The target, a DUF4262 domain-containing protein from Micrococcaceae: MYGNAVQFIENPDPTKTFGYTVGLTAHGHPEFLVRGLDMVTTCELLNPLAQRVIATGEIFGHQHTAHYLGQQLLYFMRIPDADAHLLEAVVRYGTAMTALEIHIIDSWPPPPELLAEAARRDGTGCGSDTSWWGRPSAN

The starting design, a 69-residue minibinder: MTKEERRELIIQIIDIYYEYRFEIERQGRTPSVEESVDYVFERVPSKNSPEYVRKFLRERIAYLDKLRQ

In silico complex, binder last:
Amino acid sequence: MYGNAVQFIENPDPTKTFGYTVGLTAHGHPEFLVRGLDMVTTCELLNPLAQRVIATGEIFGHQHTAHYLGQQLLYFMRIPDADAHLLEAVVRYGTAMTALEIHIIDSWPPPPELLAEAARRDGTGCGSDTSWWGRPSAN
Amino acid sequence: MTKEERRELIIQIIDIYYEYRFEIERQGRTPSVEESVDYVFERVPSKNSPEYVRKFLRERIAYLDKLRQ
Repeated sequence: MYGNAVQFIENPDPTKTFGYTVGLTAHGHPEFLVRGLDMVTTCELLNPLAQRVIATGEIFGHQHTAHYLGQQLLYFMRIPDADAHLLEAVVRYGTAMTALEIHIIDSWPPPPELLAEAARRDGTGCGSDTSWWGRPSAN
Repeated sequence: MTKEERRELIIQIIDIYYEYRFEIERQGRTPSVEESVDYVFERVPSKNSPEYVRKFLRERIAYLDKLRQ
């Protein structure tokens, strides 16, 4: 069974920070990429989406929308320069690799306090993992 | 602006901006934020005032430009 890993590429400018999957190409699906989020939020987005592809066979494509956690609308967009960014995926899959960039429509662009808050996190925020994703108290 | 109208506008901004951005980059240049705003503004239909639309676009396109720079 082919797995998935998330690569997280930090930058001193948090808007240039990004994360991407390595593993979906083995399932005949583009990798996912998301920009401008902290590591915890990136993983909370990418890992479940990757499992929807791997475990359930769900297919995401260019200009598709999808709901995440029932509350967020995602927009997927093929990027023409994936091999310039998803370097570990290029190493593994070469020219077979393509990628979809994800935009979170309901939190787009993310508010600056989310980026600043994320930069201050030490990676232990998993216990409040839904606070960013449309944080109604009922979640 | 309703939630659905906002979602539709954001998707249109993303599509039109990246179409423009990638085409200009193919020509060997990077568009300025204002060039991108002007391009998208001319192509996005809206019932809202031109000033509101342009402000909305500028904020979002400046963010997209930062992500790509």

The site was largely hydrophobic. The binder's first helix lay across target strand residues Leu73, Tyr75, Met77 and His103, its third helix met the target loop around Trp108, and its tail reached target Thr15, Lys16 and Arg35. All structures and binding effects described here were computed, not measured.

## Candidate 1: Ile11Leu

Binder Ile11, in the first helix, packed against target Tyr75 and Ile105. With leucine there, predicted binding went sharply downward. No reliable pose emerged, but isoleucine's branching may matter to the fit.

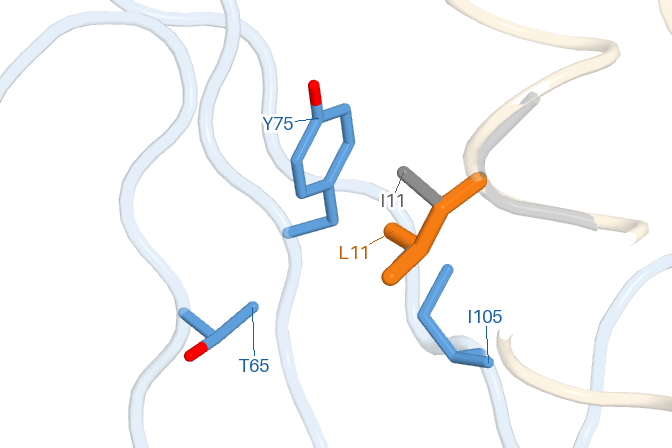
Ile11Leu overlaid on the earlier pose near target Tyr75 and Ile105, with the old side chain gray, the new one orange and target residues blue. Throughout, dashed lines are the polar contacts of just the one model drawn; only those that persist from model to model count as bonds in the text.

## Candidate 2: Phe22Met

Further along that helix, binder Phe22 rested on target Pro80. The Phe22Met form was predicted to grip the target far less tightly than the starting design. It could not be placed confidently; a flexible chain probably replaces a flat ring poorly against proline.

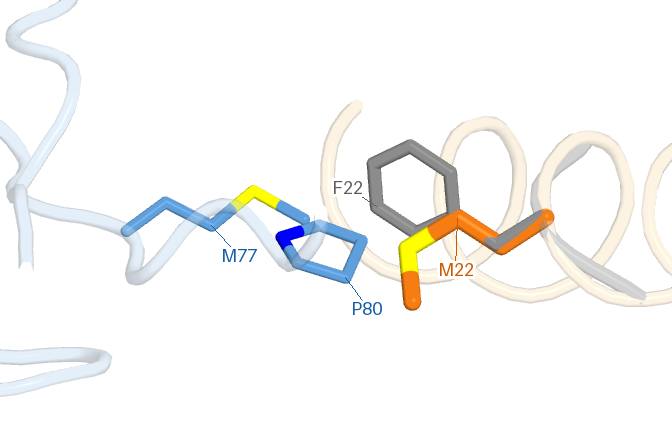
Phe22Met overlaid on the earlier pose, beside target Met77 and Pro80.

## Candidate 3: Tyr18Met

Binder Tyr18, also in the first helix, leaned on target Met77. Compared with the starting design, Tyr18Met was predicted to reduce affinity greatly. The pose was uncertain, so a need for aromatic packing here is only an inference.

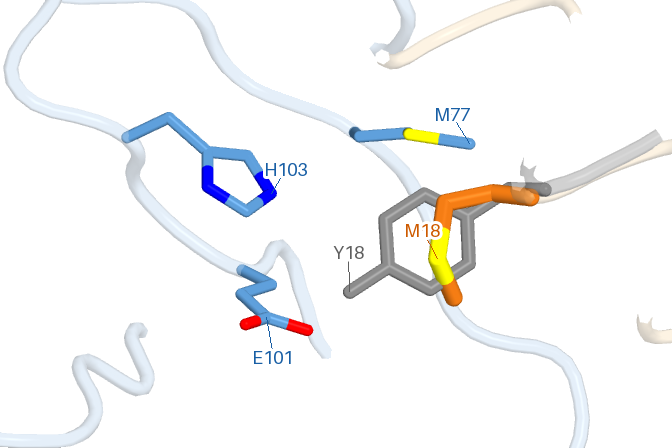
Tyr18Met overlaid on the earlier pose, near target Met77, Glu101 and His103.

## Candidate 4: Gln69Phe

The binder's terminal Gln69 made a backbone hydrogen bond to target Lys16. Against the starting design, Gln69Phe was predicted to give a far better binder, and it was carried forward.

The new ring nestled among target Phe18, Leu33, Arg35 and His85, probably burying a hydrophobic patch that glutamine had left unused. Next door, binder Arg68 lost its salt bridge to target Asp81 but escaped the like charge of target Arg35.

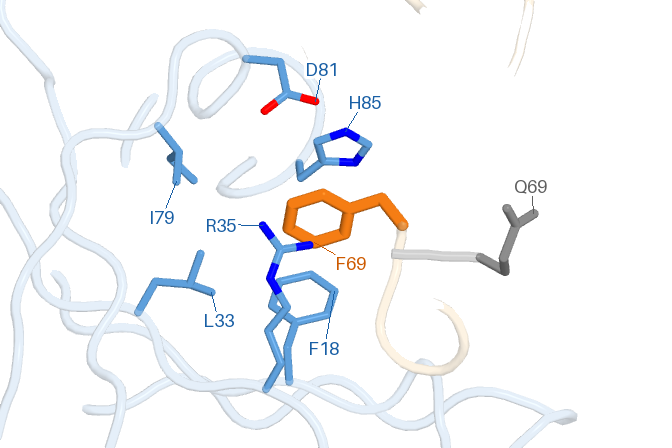
Gln69Phe among target Phe18, Leu33, Arg35 and His85, with the old binder overlaid on the new pose.

## Candidate 5: Tyr18Phe and Phe69His

Binder Tyr18 now touched target Met77 and His103 and hydrogen-bonded to target Glu101, while binder Phe69 occupied its new patch. Predicted binding by the double mutant fell far behind that of the best design so far. No trustworthy pose resulted. The missing hydroxyl, the more polar terminal ring, or both could be responsible.

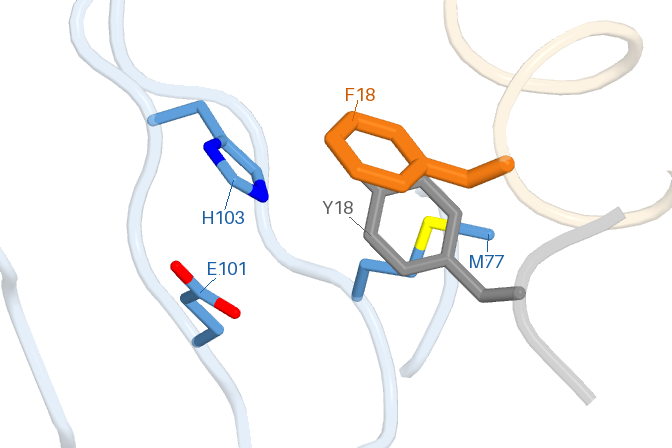
Tyr18Phe with target Met77, Glu101 and His103.

## Candidate 6: Leu67Phe

Leu67, in the binder's tail, lay against target Thr15 and Arg35. After Leu67Phe, the binder showed a large loss in predicted affinity relative to the best design so far. Its placement was unresolved; perhaps this version of the binder could not accommodate the larger ring.

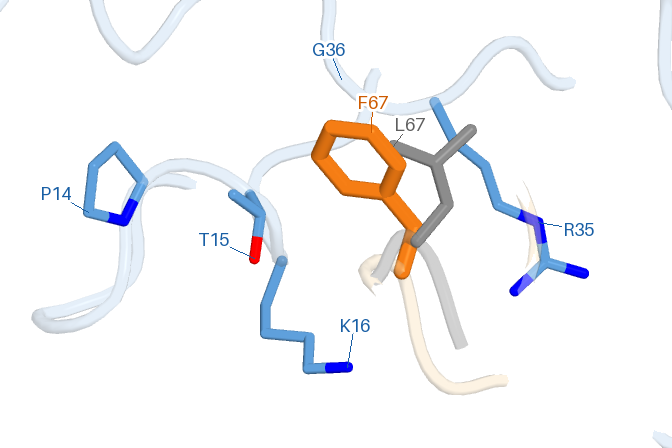
Leu67Phe overlaid on the earlier pose, near target Thr15, Arg35 and Gly36.

## Candidate 7: Arg60Tyr

Binder Arg60, in the third helix, lay against target Trp108. With tyrosine there, predicted binding stayed about level, and the mutation was not kept. Tyrosine also met Trp108, but binder Ile14 and Leu64 lost touch with that ring, suggesting an even trade.

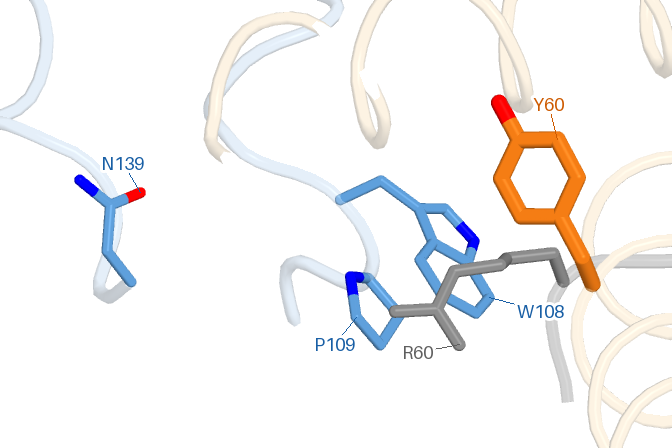
Arg60Tyr beside target Trp108 and Pro109.

## Candidate 8: Asp65Pro

Binder Asp65, late in the third helix, only grazed target Lys16. The Asp65Pro form was predicted to hold the target much less tightly than the best design so far. There was no dependable pose, but proline may have distorted the helix that positions the tail.

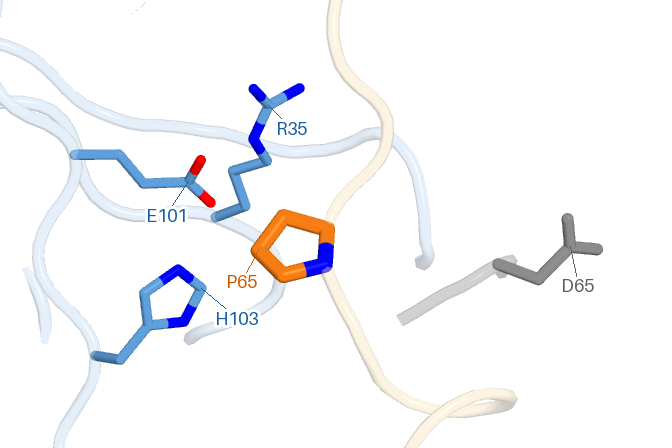
Asp65Pro overlaid on the earlier pose, with target Arg35, Glu101 and His103.

## Candidate 9: Tyr63Phe

Binder Tyr63, in the third helix, sat on target Pro109 and Pro110. Compared with the best design so far, Tyr63Phe was predicted to cut affinity severely. The binder shifted, leaving the phenylalanine without a consistent partner, so the hydroxyl may help orient this helix.

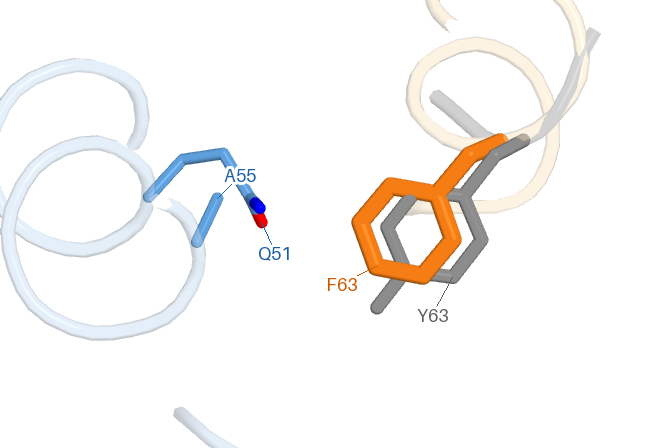
Tyr63Phe with target Gln51 and Ala55, the old binder overlaid on the new pose.

## Candidate 10: Ile10Met and Arg60Gln

Binder Ile10, in the first helix, touched target Ile105 and shared target Trp108 with binder Arg60. Against the best design so far, the pair of mutations was predicted to give a far poorer binder. No clear pose emerged. Packing around the tryptophan may have suffered from either change.

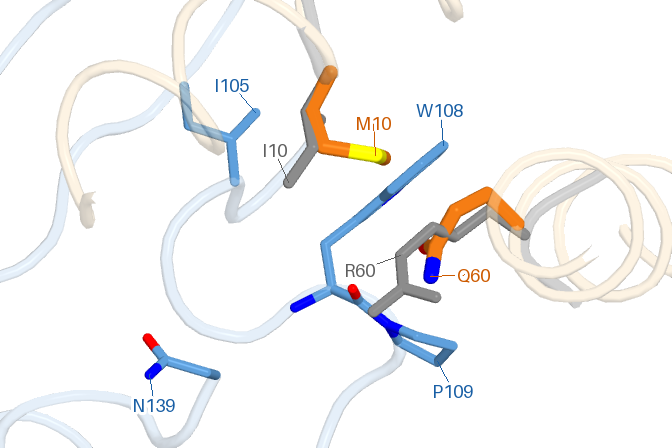
Ile10Met and Arg60Gln overlaid on the earlier pose, near target Ile105 and Trp108.

## Candidate 11: Ile10Phe and Leu64Trp

Binder Ile10 and the third helix's Leu64 both contacted target Trp108. Computed binding by this variant trailed the best design so far by a wide margin. It could not be positioned reliably; one or both larger rings may have crowded the site.

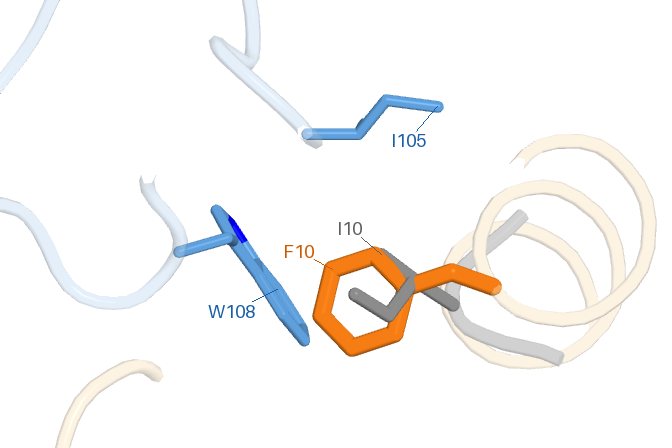
Ile10Phe overlaid on the earlier pose, beside target Ile105 and Trp108.

## Candidate 12: Asp65Glu

This mutation lengthened binder Asp65, which just brushed target Lys16, while keeping its charge. Afterward, the binder showed a loss in predicted affinity relative to the best design so far. The pose moved, but glutamate made the same marginal contact, leaving the loss unexplained.

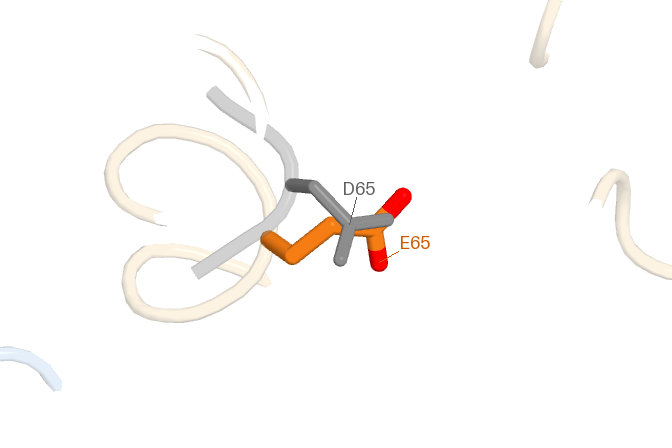
Asp65Glu, with no target residue near enough to draw.

## Candidate 13: Ile13Trp

Binder Ile13, in the first helix, lightly touched target Trp108. With tryptophan in its place, predicted binding went steeply downward. The new ring found no lasting contact, and binder Ile10 and Ile14 came off Trp108 as the pose shifted. Its bulk probably disturbed the helix's seating.

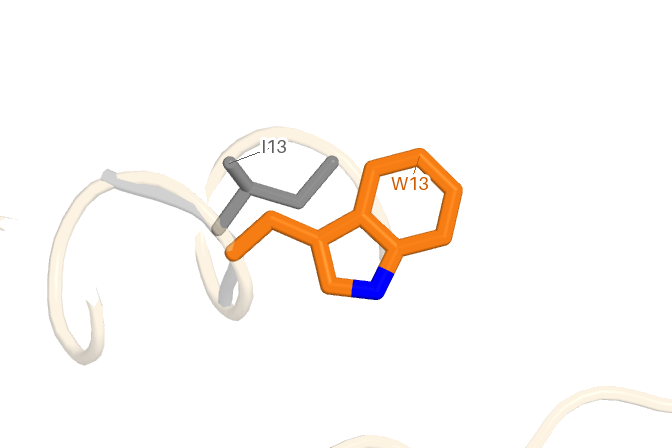
Ile13Trp with the old binder overlaid on the new pose and no target residue in drawing range.

## Candidate 14: Arg7Lys and Phe69Met

Binder Arg7, in the first helix, hydrogen-bonded to the target's Gln71 backbone, lay along its Leu73 and Ile105, and paired with its Asp106. Binder Phe69 anchored the tail. The doubly mutated form was predicted to grip far less tightly than the best design so far.

Lysine retained only the salt bridge, and methionine merely skimmed target Lys16. Both positions lost contacts, so either could account for the drop.

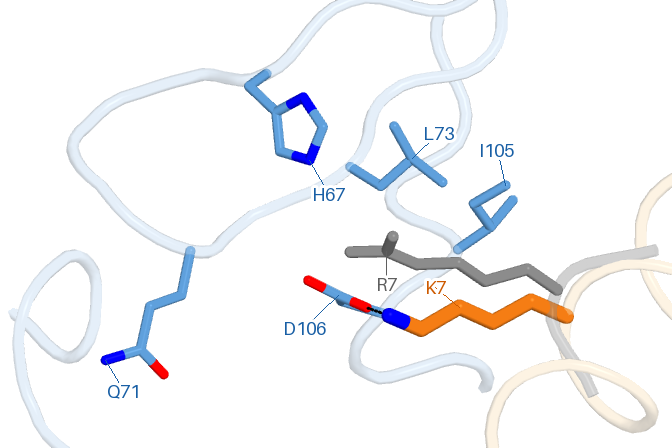
Arg7Lys with target Gln71, Leu73, Ile105 and Asp106.

## Candidate 15: Arg68Asn

Arg68, in the binder's tail, made a backbone hydrogen bond to target Lys16 despite their like charges. Compared with the best design so far, Arg68Asn was predicted to roughly preserve affinity, and it was not kept. Asparagine retained that bond and added one to target Arg35. Such bonds may gain little when they compete with water.

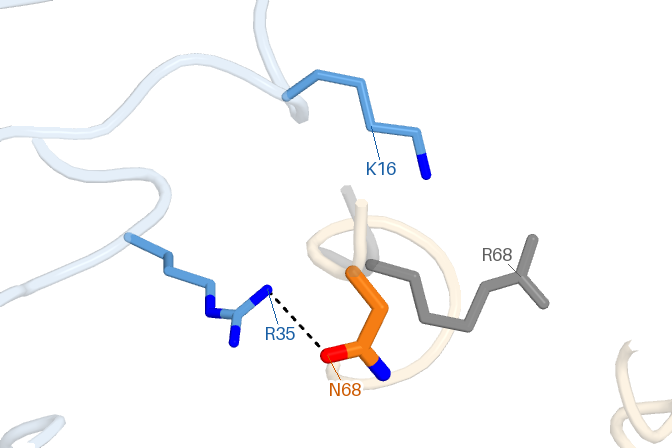
Arg68Asn with target Lys16 and Arg35.

## Candidate 16: Asp15Pro and Arg60Tyr

Binder Asp15, in the first helix, packed against and hydrogen-bonded to target Tyr75, while binder Arg60 met target Trp108. Against the best design so far, the pair was predicted to give a better binder, and both mutations joined Gln69Phe.

Proline and tyrosine packed against the same partners, without the hydrogen bond. The pose shifted, bringing binder Tyr52 onto target Leu114 and Glu117, and binder Phe56 onto target Trp108, while binder Ile10 and Ile14 lost some packing. Since Arg60Tyr alone had been neutral, proline probably helped reseat the binder, though it was never tried without the tyrosine.

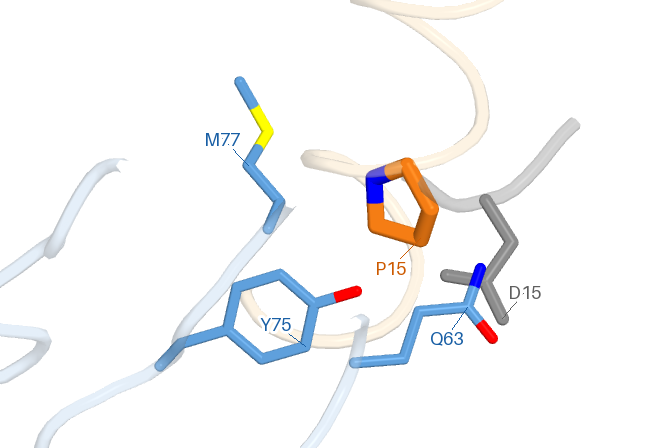
Asp15Pro with target Gln63, Tyr75 and Met77.

## Candidate 17: Glu51Gly and Phe69Glu

Binder Glu51, in the third helix, had no regular target partner, whereas binder Phe69 filled the patch around target Phe18 and Leu33. Predicted binding by this variant lagged far behind the best design so far.

Glutamate at 69 left the patch for target Lys16, and the glycine made no stable contact. Losing the ring is the likelier cause, although glycine could also have weakened the helix.

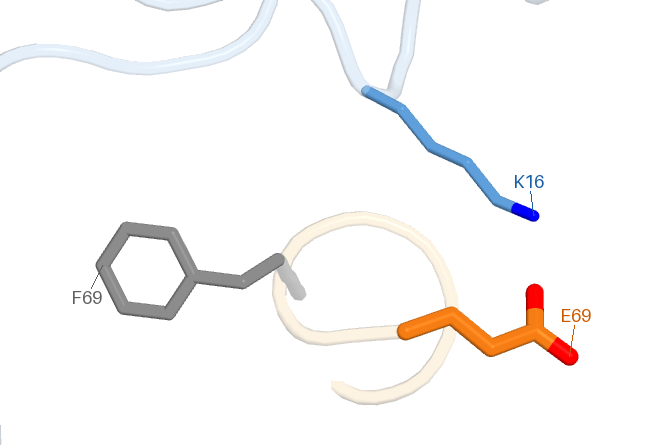
Phe69Glu beside target Lys16, with the old binder overlaid on the new pose.

## Candidate 18: Phe22Leu

Binder Phe22 now spanned target Met77 and Pro80. After Phe22Leu, the binder showed a large loss in computed affinity relative to the best design so far. Leucine reached only Pro80, and binder Tyr52 and Glu59 lost packing against the target. As with methionine, a nonaromatic replacement seemed insufficient.

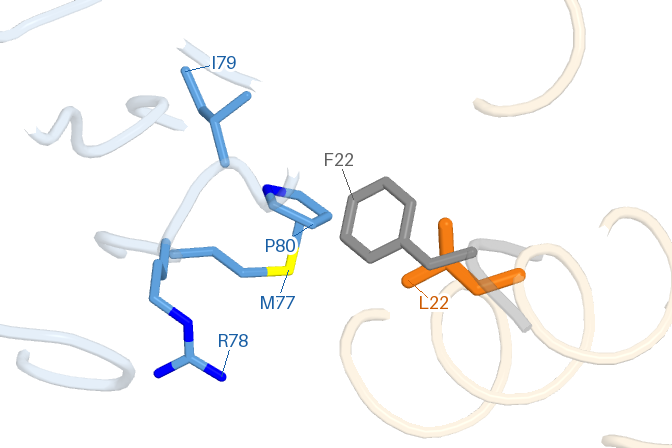
Phe22Leu near target Met77 and Pro80.

## Candidate 19: Leu67Phe

Binder Leu67 still lay against target Thr15 and Arg35, now in a design carrying Pro15 and Tyr60. With phenylalanine there, predicted binding went upward, and the mutation was kept.

The ring held both contacts and reached target Gly36, while binder Phe69 lost touch with target Leu86. The same mutation had fared badly in candidate 6, so the pose that came with Asp15Pro and Arg60Tyr may have made room for it.

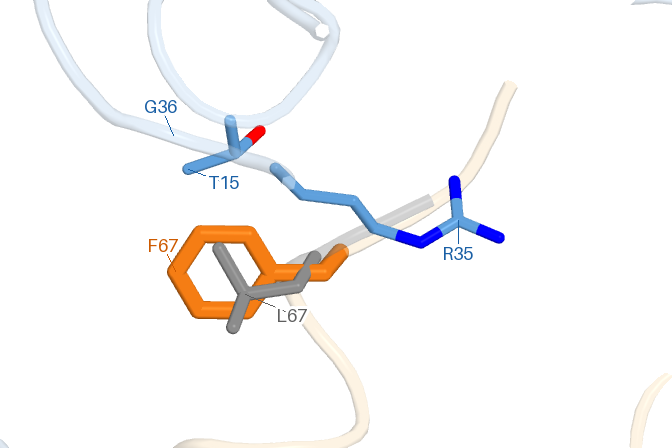
Leu67Phe with target Thr15, Arg35 and Gly36.

## The resulting design

The best design overall was candidate 19: MTKEERRELIIQIIPIYYEYRFEIERQGRTPSVEESVDYVFERVPSKNSPEYVRKFLREYIAYLDKFRF

It carried Asp15Pro, Arg60Tyr, Leu67Phe and Gln69Phe, had a confidently modelled interface, and was predicted to bind far better than the start.

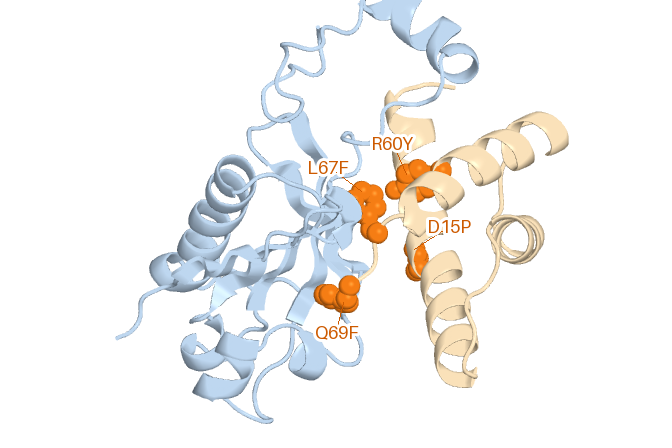
The whole final complex, with the target pale blue, the binder pale orange and side chains changed from the start as orange spheres.

For this target, the predictions favor phenylalanine at binder position 69, against target Phe18, Leu33, Arg35 and His85. In the binder's first helix, they favor Arg7 paired with target Asp106, isoleucines at 10, 11 and 14 over target Ile105 and Tyr75, and aromatic rings at 18 and 22 around target Met77. In its third helix, they favor Phe56, Tyr60 and Tyr63 around target Trp108, with Tyr63 also hydrogen-bonding to target Ser107.

Some preferences depended on context: binder Pro15 was favored together with Tyr60, and Phe67 only once both were present. The predictions argue against nonaromatic residues at binder positions 18 and 22, leucine at 11, tryptophan at 13, removing the hydroxyl at 63, and proline or glutamate at 65. Every candidate that replaced Ile10 or Phe69 was also predicted to bind far worse, although each carried a second mutation.